# An antibody Fv against a Burkholderia glumae phospholipase D family protein

The target was a phospholipase D family protein from Burkholderia glumae.

Target sequence: MLSVIDSARSELDVAAYELTNRHIVTHLMARARAGVQVRVVLDRSQLDGRGSKLPELAAAGIPVRIDLAVPLMHDKFIVADRDTTQTGSMNYTQAGALHNAENVLVIWHHAAVAAAAFSAWTKLWDESQPYPGRQ

Starting Fv, numbered sequentially along each chain: VH: EVQLVESGGGLVQPGGSLRLSCAASGYTFTDYWIHWVRQAPGKGLEWIGGINPDDGVAIFSPKFKGRFTISADTSKNTAYLQMNSLRAEDTAVYYCARLNLRKGFDYWGQGTLVTVSS VL: DIQMTQSPSSLSASVGDRVTITCRASSSIDGLFLHWYQQKPGKAPKLLIYSGSSLESGVPSRFSGSRSGTDFTLTISSLQPEDFATYYCQQTNIPPTFGQGTKVEIK

The two are predicted to dock like this:
């Protein structure tokens, strides 16, 4: 999981139901500081507090959007550089990484799969509301 | 019931330092950000910064970055505001507040007074 | 940064009056992130209205929040003695910012 994030050289497009894992967030912020375009779309449940990393992502200048167009956005995938895709059942939480029985699939350097994933990500992004952090 | 209790305020000389505490109870401490807000006598509310106790990441108003730091101790359910190089204009009541991203600052402490006397 | 401008800065009113306070954001914000607080002298602020129009638990129904364009409005339909206080709007985008406050005083 972290290896996909750390491999990105130009962009990272993230869709997550929950994104509260500090290691994942720290690595996303590090890629953004290195000049990688990082964008994140999250489910509305991330407004409920539960260890939310929204304020720190926003403060780092990472564009975050909340999907309010549907009752539940349950997608869990990352597209790196439009050529690498990570998908599976795992939420990006500490519990998902350490305790849950989850699947993670990484498809390295496969432009056709990544294009399909990016199209799905773009639909989520376009329907979602900004959680604006300007600084 | 959710409670936030500030402590550590008092009188300090210009250039001095002071550490404020915000003791939290009645909820899971790591589930919510804690923010610091101050209010100078007769003035409005001014945001200082906040911390996510889950990972220790702090964010700051640019006005205070470099002079103030924020930390949390999850074993004590307590957030801290370390204030350095204090000035007369830092005289204020300092509040901590819990951030609920849906509701805003849903719980506040009663505040602690910091007086910086030249 | 998004500045919040409240009007008026103060007002005088009698018990039973209808009171309206306006808060304008310097940039468009989603009402989901706009909240109202009441503060009595010597006390901490108290959450009153969240997400533009939702009443916090225990807040009397005489308080309401609404939006018209870029303006957010707090209304007290029939002012009571305990409502004499200072009211603040706040947006919770990053960085969070408050309006300058509106002091409601007895006439």
């Amino acid at each position: 999981m972290l290896s996909v994030i750390d491999s990105a050289r130009s962009e990272l497009d993230v869709a997550a139901y929950e994104l509260t894992n500090r290691h994942i967030v720290t690595h996303l912020m590090a890629r953004a500081r290195a000049g990688v375009q990082v964008r994140v779309v999250l489910d509305r449940s991330q407004l409920d507090g539960r260890g939310s990393k929204l304020p720190e992502l926003a403060a780092a200048g990472i564009p975050v959007r909340i999907d309010l167009a549907v009752p539940l956005m349950h997608d869990k995938f990352i597209v790196a550089d439009r050529d690498t895709t990570q998908t599976g059942s795992m939420n990006y939480t500490q519990a998902g990484a350490l305790h849950n029985a989850e699947n993670v699939l990484v498809i390295w350097h496969h432009a056709a799969v990544a294009a399909a994933a990016f199209s799905a990500w773009t639909k989520l992004w376009d329907e979602s509301q900004p959680y604006p952090g300007r600084q | 019931e959710v409670q936030l209790v500030e402590s550590g305020g008092g009188l300090v000389q210009p250039g001095g330092s002071l550490r404020l505490s915000c003791a939290a109870s009645g909820y899971t401490f790591t589930d919510y950000w804690i923010h610091w807000v101050r209010q100078a006598p007769g003035k409005g509310l001014e945001w200082i910064g906040g911390i996510n106790p889950d990972d220790g990441v702090a964010i700051f108003s640019p006005k205070f970055k470099g002079r103030f730091t924020i930390s949390a101790d999850t074993s004590k359910n307590t957030a801290y505001l370390q204030m350095n190089s204090l000035r007369a204009e830092d005289t204020a009541v300092y509040y901590c507040a819990r951030l609920n991203l849906r509701k805003g600052f849903d719980y506040w402490g009663q505040g602690t007074l910091v007086t910086v006397s030249s | 940064d998004i500045q919040m401008t409240q009007s008026p800065s103060s007002l005088s009113a009698s018990v039973g009056d209808r009171v309206t306070i306006t808060c304008r954001a310097s940039s468009s914000i989603d009402g989901l992130f706009l909240h109202w607080y009441q503060q009595k002298p010597g006390k901490a602020p108290k959450l009153l209205i969240y997400s533009g129009s939702s009443l916090e638990s225990g807040v009397p129904s005489r308080f309401s929040g609404s939006r018209s364009g870029t303006d957010f409005t707090l209304t007290i339909s029939s002012l009571q003695p305990e409502d004499f206080a200072t009211y603040y709007c706040q947006q919770t985008n990053i960085p969070p910012t408050f309006g300058q406050g509106t002091k409601v005083e007895i006439k």

All structures and binding outcomes here came from computational prediction, with no laboratory measurement.

## The loops facing target L47 and P55

Round 1 tried VH Y32F + VH L101M + VL F33Y, and the modelled interaction became much weaker. VH Y32 had rested on target G49, VL F33 on target Y131, and VH L101 against a hydrophobic patch of target L47, L54, P55 and Y131. Although each mutation was conservative, the variant could not be placed reliably, and the starting design remained the template.

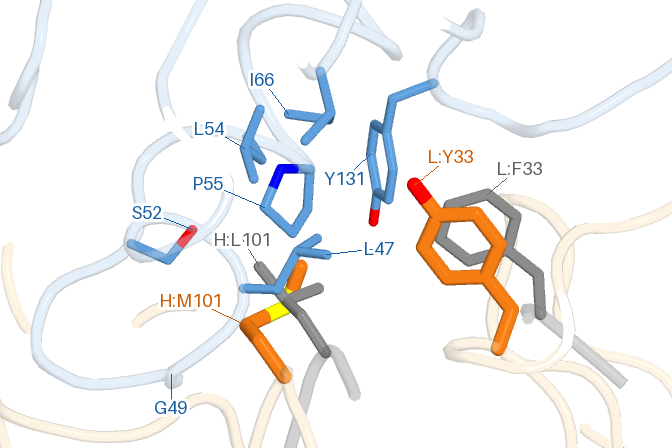
VH L101M and VL F33Y near target L47, P55 and Y131, with old side chains gray, new ones orange and target residues blue. The close-ups each come from a single predicted structure, whose polar contacts are dashed; only those that persist from model to model count as bonds in the text.

In round 2, VH Y32N + VH W33L had a negative predicted effect. The indole of VH W33 in CDR-H1 had hydrogen-bonded to the backbone of target S52 and covered P55 and E56. Leucine lacks both the side-chain donor and the broad ring, a plausible cause, though VH Y32 also lost its ring and the new pose was uncertain.

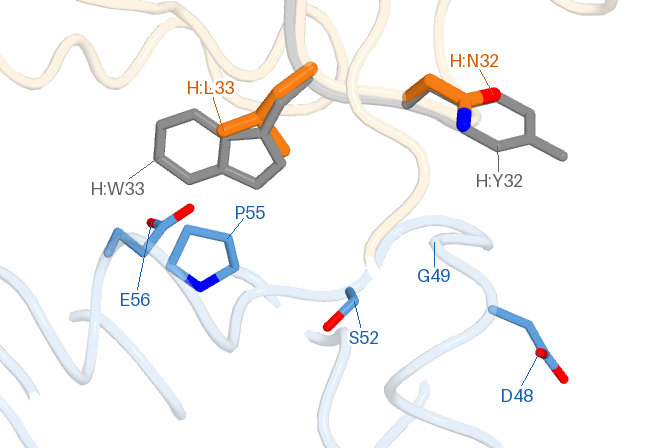
VH W33L and VH Y32N near target G49, S52, P55 and E56.

Round 3, VH L101F + VH R102D + VL F33M, greatly weakened the modelled interaction. VH R102 had lain against target L47 and formed a salt bridge with D48, so aspartate would be expected to replace attraction with repulsion. Both hydrophobic side chains changed shape too, and no dependable pose emerged to separate these effects.

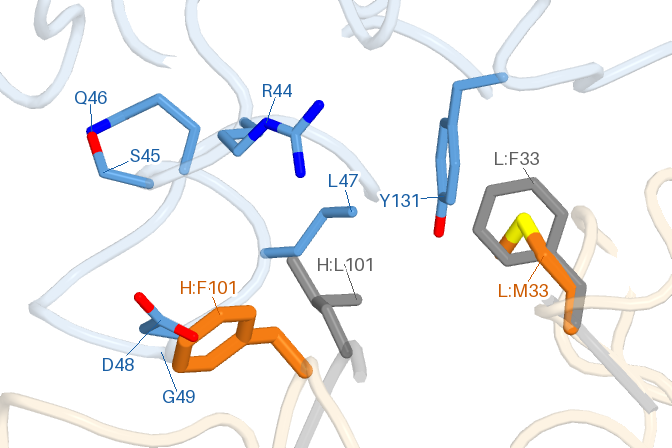
VH L101F and VL F33M, overlaid on the template's pose, near target L47, D48 and Y131.

## The edges at target R50 and Y131

With VH D31Q + VL N93Y in round 4, the modelled interaction grew stronger. VH Q31 kept a backbone hydrogen bond to target G51 but lost the contacts with R50. In CDR-L3, VL N93 had touched only target P132, whereas tyrosine also lay against Y131, a natural partner for an aromatic ring. Nearby, VL T92 gained a backbone hydrogen bond to target Y131, VL I94 reached the same residue, and VL F33 met target L47. This fuller light-chain contact may explain the gain, and both mutations entered the template.

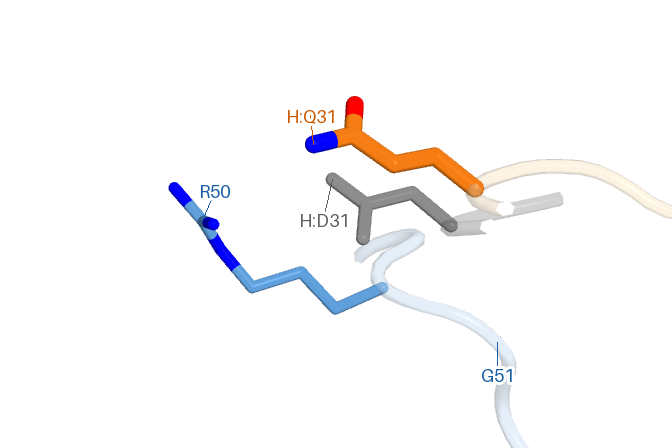
VH D31Q beside target R50 and G51.

Round 5 introduced VH V57L + VH L101Q + VH R102K, with a strongly negative predicted effect. VH V57 had sat against target E56. Glutamine put a polar group where VH L101 had met target L47 and P55, while lysine kept the charge of VH R102 but lacked the guanidinium group suited to engaging both target D48 and the R44 backbone. These explanations are tentative because the variant had no settled pose.

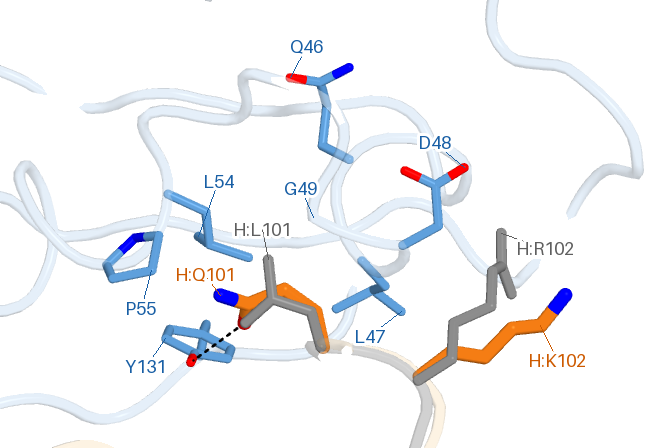
VH L101Q and VH R102K near target L47, D48 and P55.

## Where CDR-H3 meets the light chain

Round 6, VH N100T + VL P96Y, strengthened the modelled interaction. Neither original residue had touched the target consistently, and the replacements only grazed it, VH T100 at L47 and VL Y96 at P55 and Y131. VH L101 regained contact with target Y131, although VL I94 left A58 and A59, and VH R102 came near the similarly charged R44. The contacts explain little, but better support for the loops is one possibility. This variant became the template.

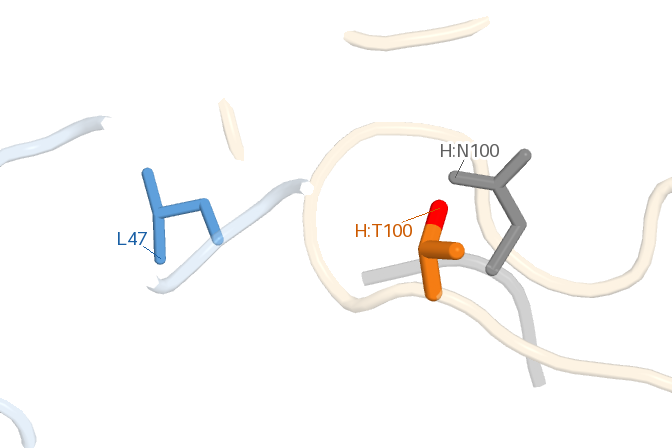
VH N100T beside target L47.

The predicted effect of VL D30S + VL F33Y in round 7 was negative. Serine lost the hydrogen bond from VL D30 to target Q129. VL F33 had spanned target L47 and Y131, whereas tyrosine touched Y131 and P132 instead, and VH L101 also lost Y131. The added hydroxyl may have suited this hydrophobic junction poorly, though it was never tested alone.

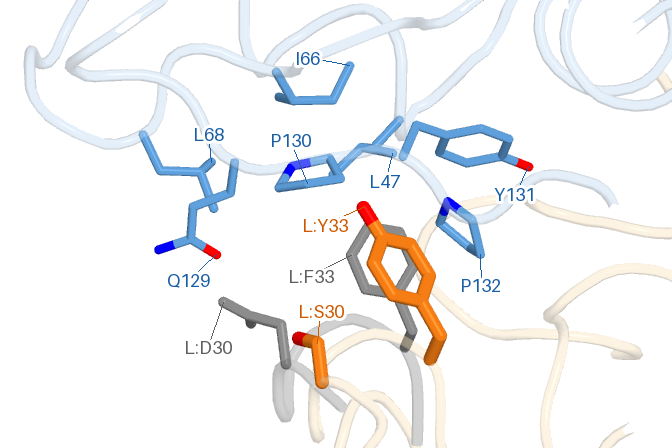
VL F33Y and VL D30S near target L47, Q129, Y131 and P132.

Round 8 paired VH I59Q + VL I94R and left the modelled interaction far weaker. VH I59 had contacted target A59, and VL I94 target P55 and Y131. Polar and charged replacements probably matched these largely nonpolar surfaces badly, but no trustworthy pose was available to show it.

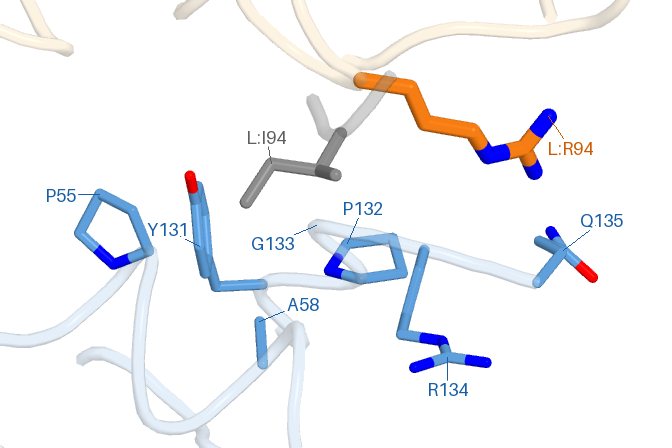
VL I94R near target P55, Y131 and R134.

## CDR-H2 and the two CDR3 loops

In round 9, VH N52Q + VH T100S produced a large negative predicted effect. VH N52 had hydrogen-bonded to target E56 and the backbone of S52. Glutamine carries the same amide on a longer arm, which may have spoiled that geometry, while serine removed a methyl group from a residue skimming target L47. The variant's placement was unresolved.

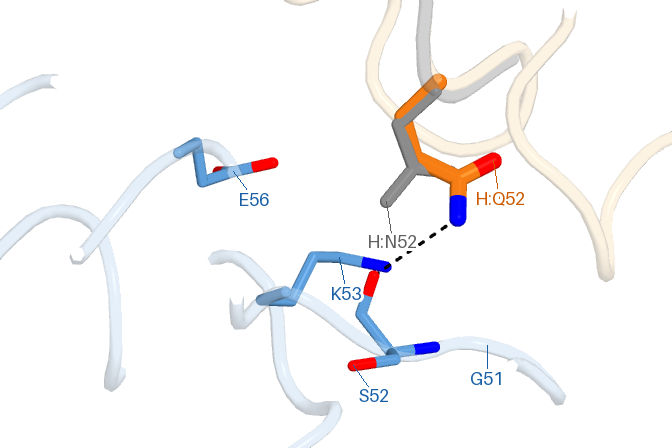
VH N52Q near target S52 and E56.

The modelled interaction also weakened sharply in round 10, with VH I59V + VH L101A. Both mutations removed hydrophobic bulk, a little opposite target A59 and much more opposite L47, L54, P55 and Y131. Alanine would be expected to leave that patch underfilled, although the pose was too uncertain to confirm a gap.

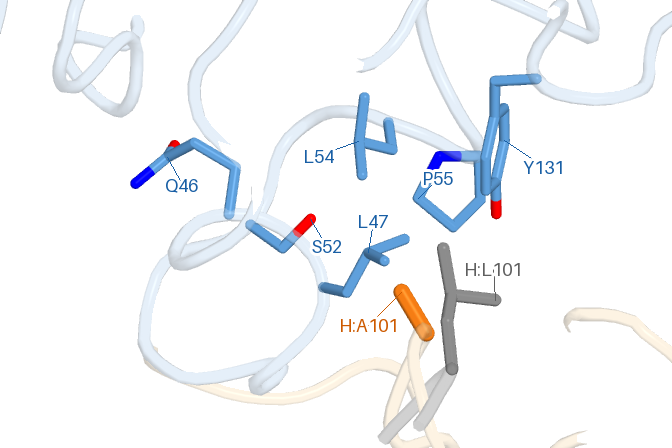
VH L101A near target L47, L54, P55 and Y131.

Round 11, VH Q31D + VL T92A + VL I94Y, left the modelled interaction essentially unchanged. VH D31 recovered its backbone hydrogen bond to target R50. VL A92 kept the bond to target Y131, which evidently did not need threonine's side chain. VL Y94 exchanged target P55 and Y131 for A59 and R134, so gains and losses may have cancelled. The round 6 template was retained.

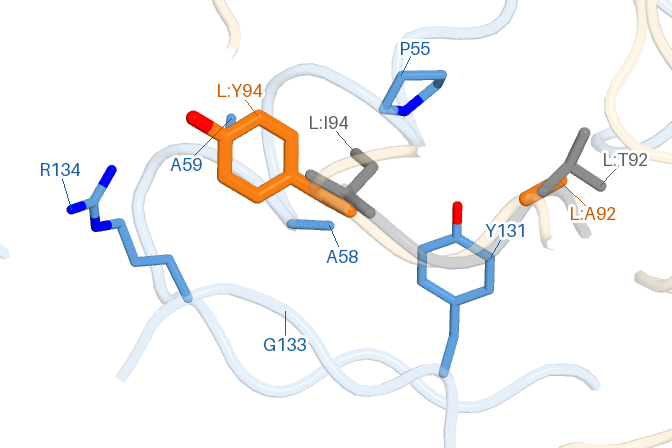
VL I94Y and VL T92A near target P55, A59, Y131 and R134.

For round 12, VH Y32K + VH N52G + VH D55N, the predicted effect was heavily negative, with no reliable pose. VH Y32 had made no consistent contact in this template. Neutralizing VH D55 could have eased repulsion from target E56, but it also removed a charge beside R22 and K53. Glycine eliminated the amide of VH N52, again pointing to its bonds with target S52 and E56.

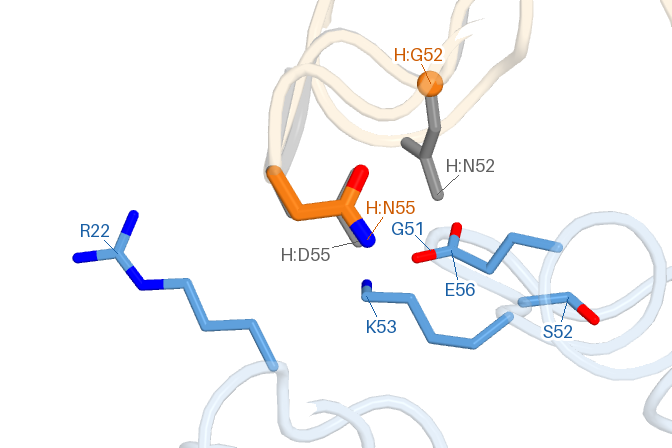
VH D55N and VH N52G, overlaid on the template's pose, near target R22, S52, K53 and E56.

Round 13 brought VH R102L + VL I94S and a much weaker modelled interaction. Leucine might still cover target L47, but it could not reproduce arginine's salt bridge to D48 or hydrogen bond to the R44 backbone. Serine offered little to target P55 and Y131. With the pose in doubt, either loss could have dominated.

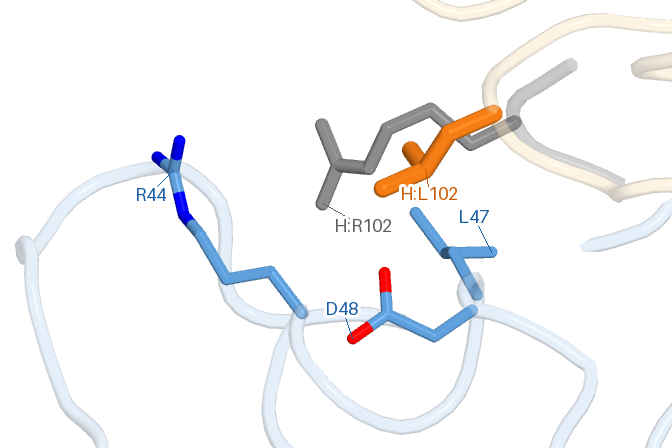
VH R102L near target R44, L47 and D48.

In round 14, VH D55W + VH L101V markedly weakened the modelled interaction and gave no clear pose. Tryptophan placed a bulky ring where aspartate had met target R22 and K53. Valine, shorter than leucine and branched nearer the backbone, may not have reached across the patch around target L47 and P55.

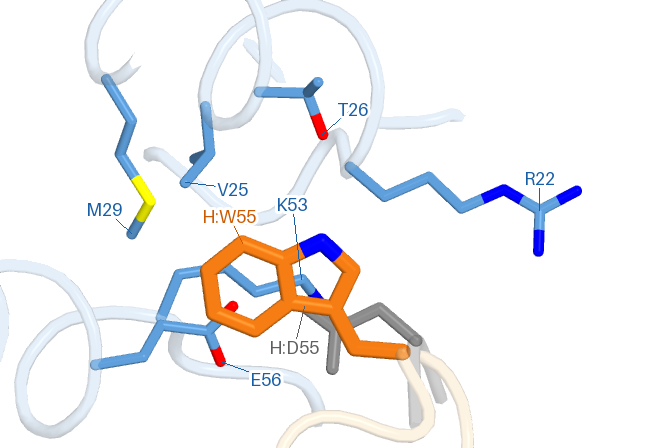
VH D55W, overlaid on the template's pose, near target R22, K53 and E56.

## CDR-L1 and the heavy-chain periphery

Round 15, VH Q31D + VH A58S + VL D30L, had a positive predicted effect. The restored VH D31 formed a salt bridge with target R50 in place of glutamine's backbone bond to G51. VL L30 traded a hydrogen bond to target Q129 for packing against it, and VL L32 gained contact with target L47. VH position 58 made no lasting contact before or after. Because VH Q31D had also appeared in round 11 without a salt bridge or a net gain, it cannot simply be given the credit. All three mutations were kept.

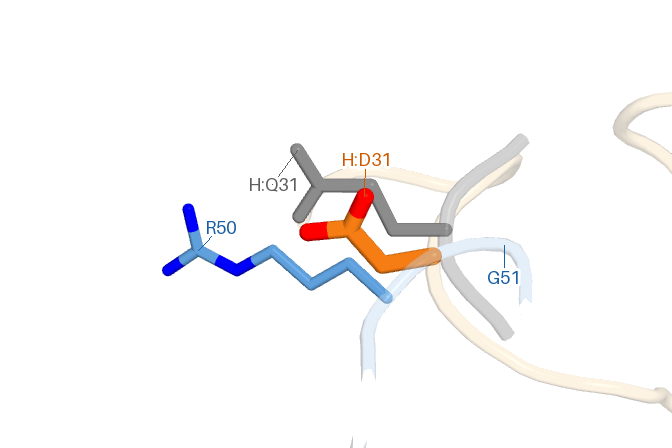
VH Q31D beside target R50 and G51.

## The resulting interface

The round 15 design was the best overall, with a confidently modelled interface and far stronger predicted binding than the start. It carried VH A58S + VH N100T + VL D30L + VL N93Y + VL P96Y, with VH D31 back in place.

Final Fv: VH: EVQLVESGGGLVQPGGSLRLSCAASGYTFTDYWIHWVRQAPGKGLEWIGGINPDDGVSIFSPKFKGRFTISADTSKNTAYLQMNSLRAEDTAVYYCARLTLRKGFDYWGQGTLVTVSS VL: DIQMTQSPSSLSASVGDRVTITCRASSSILGLFLHWYQQKPGKAPKLLIYSGSSLESGVPSRFSGSRSGTDFTLTISSLQPEDFATYYCQQTYIPYTFGQGTKVEIK

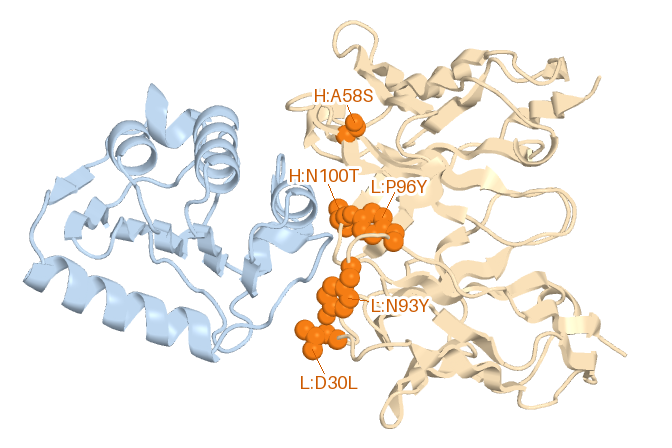
The final complex, with the target pale blue, the Fv pale orange and side chains that differ from the start as orange spheres.

Every round combined mutations, so preferences at individual positions remain inferences. The predictions favored hydrophobic coverage of target L47, L54, P55 and Y131, centered on leucine at VH 101 and supported by VH W33, VL F33 and VL I94. They also favored an aromatic ring at VL 93 against target Y131 and P132, and accepted leucine at VL 30 beside Q129.

Around that center, they favored arginine at VH 102 for target D48, and the hydrogen bonds of VH W33 and VH N52 to the backbone of target S52. Aspartates at VH 31, 54 and 55 complemented target R50, K53 and R22, although glutamine also served at VH 31.

The changes to avoid, by these predictions, were replacements of VH L101, VH R102 or VH N52, even conservative ones, and serine or arginine at VL 94. The gains came from mutations bordering the central contacts while those residues stayed in place.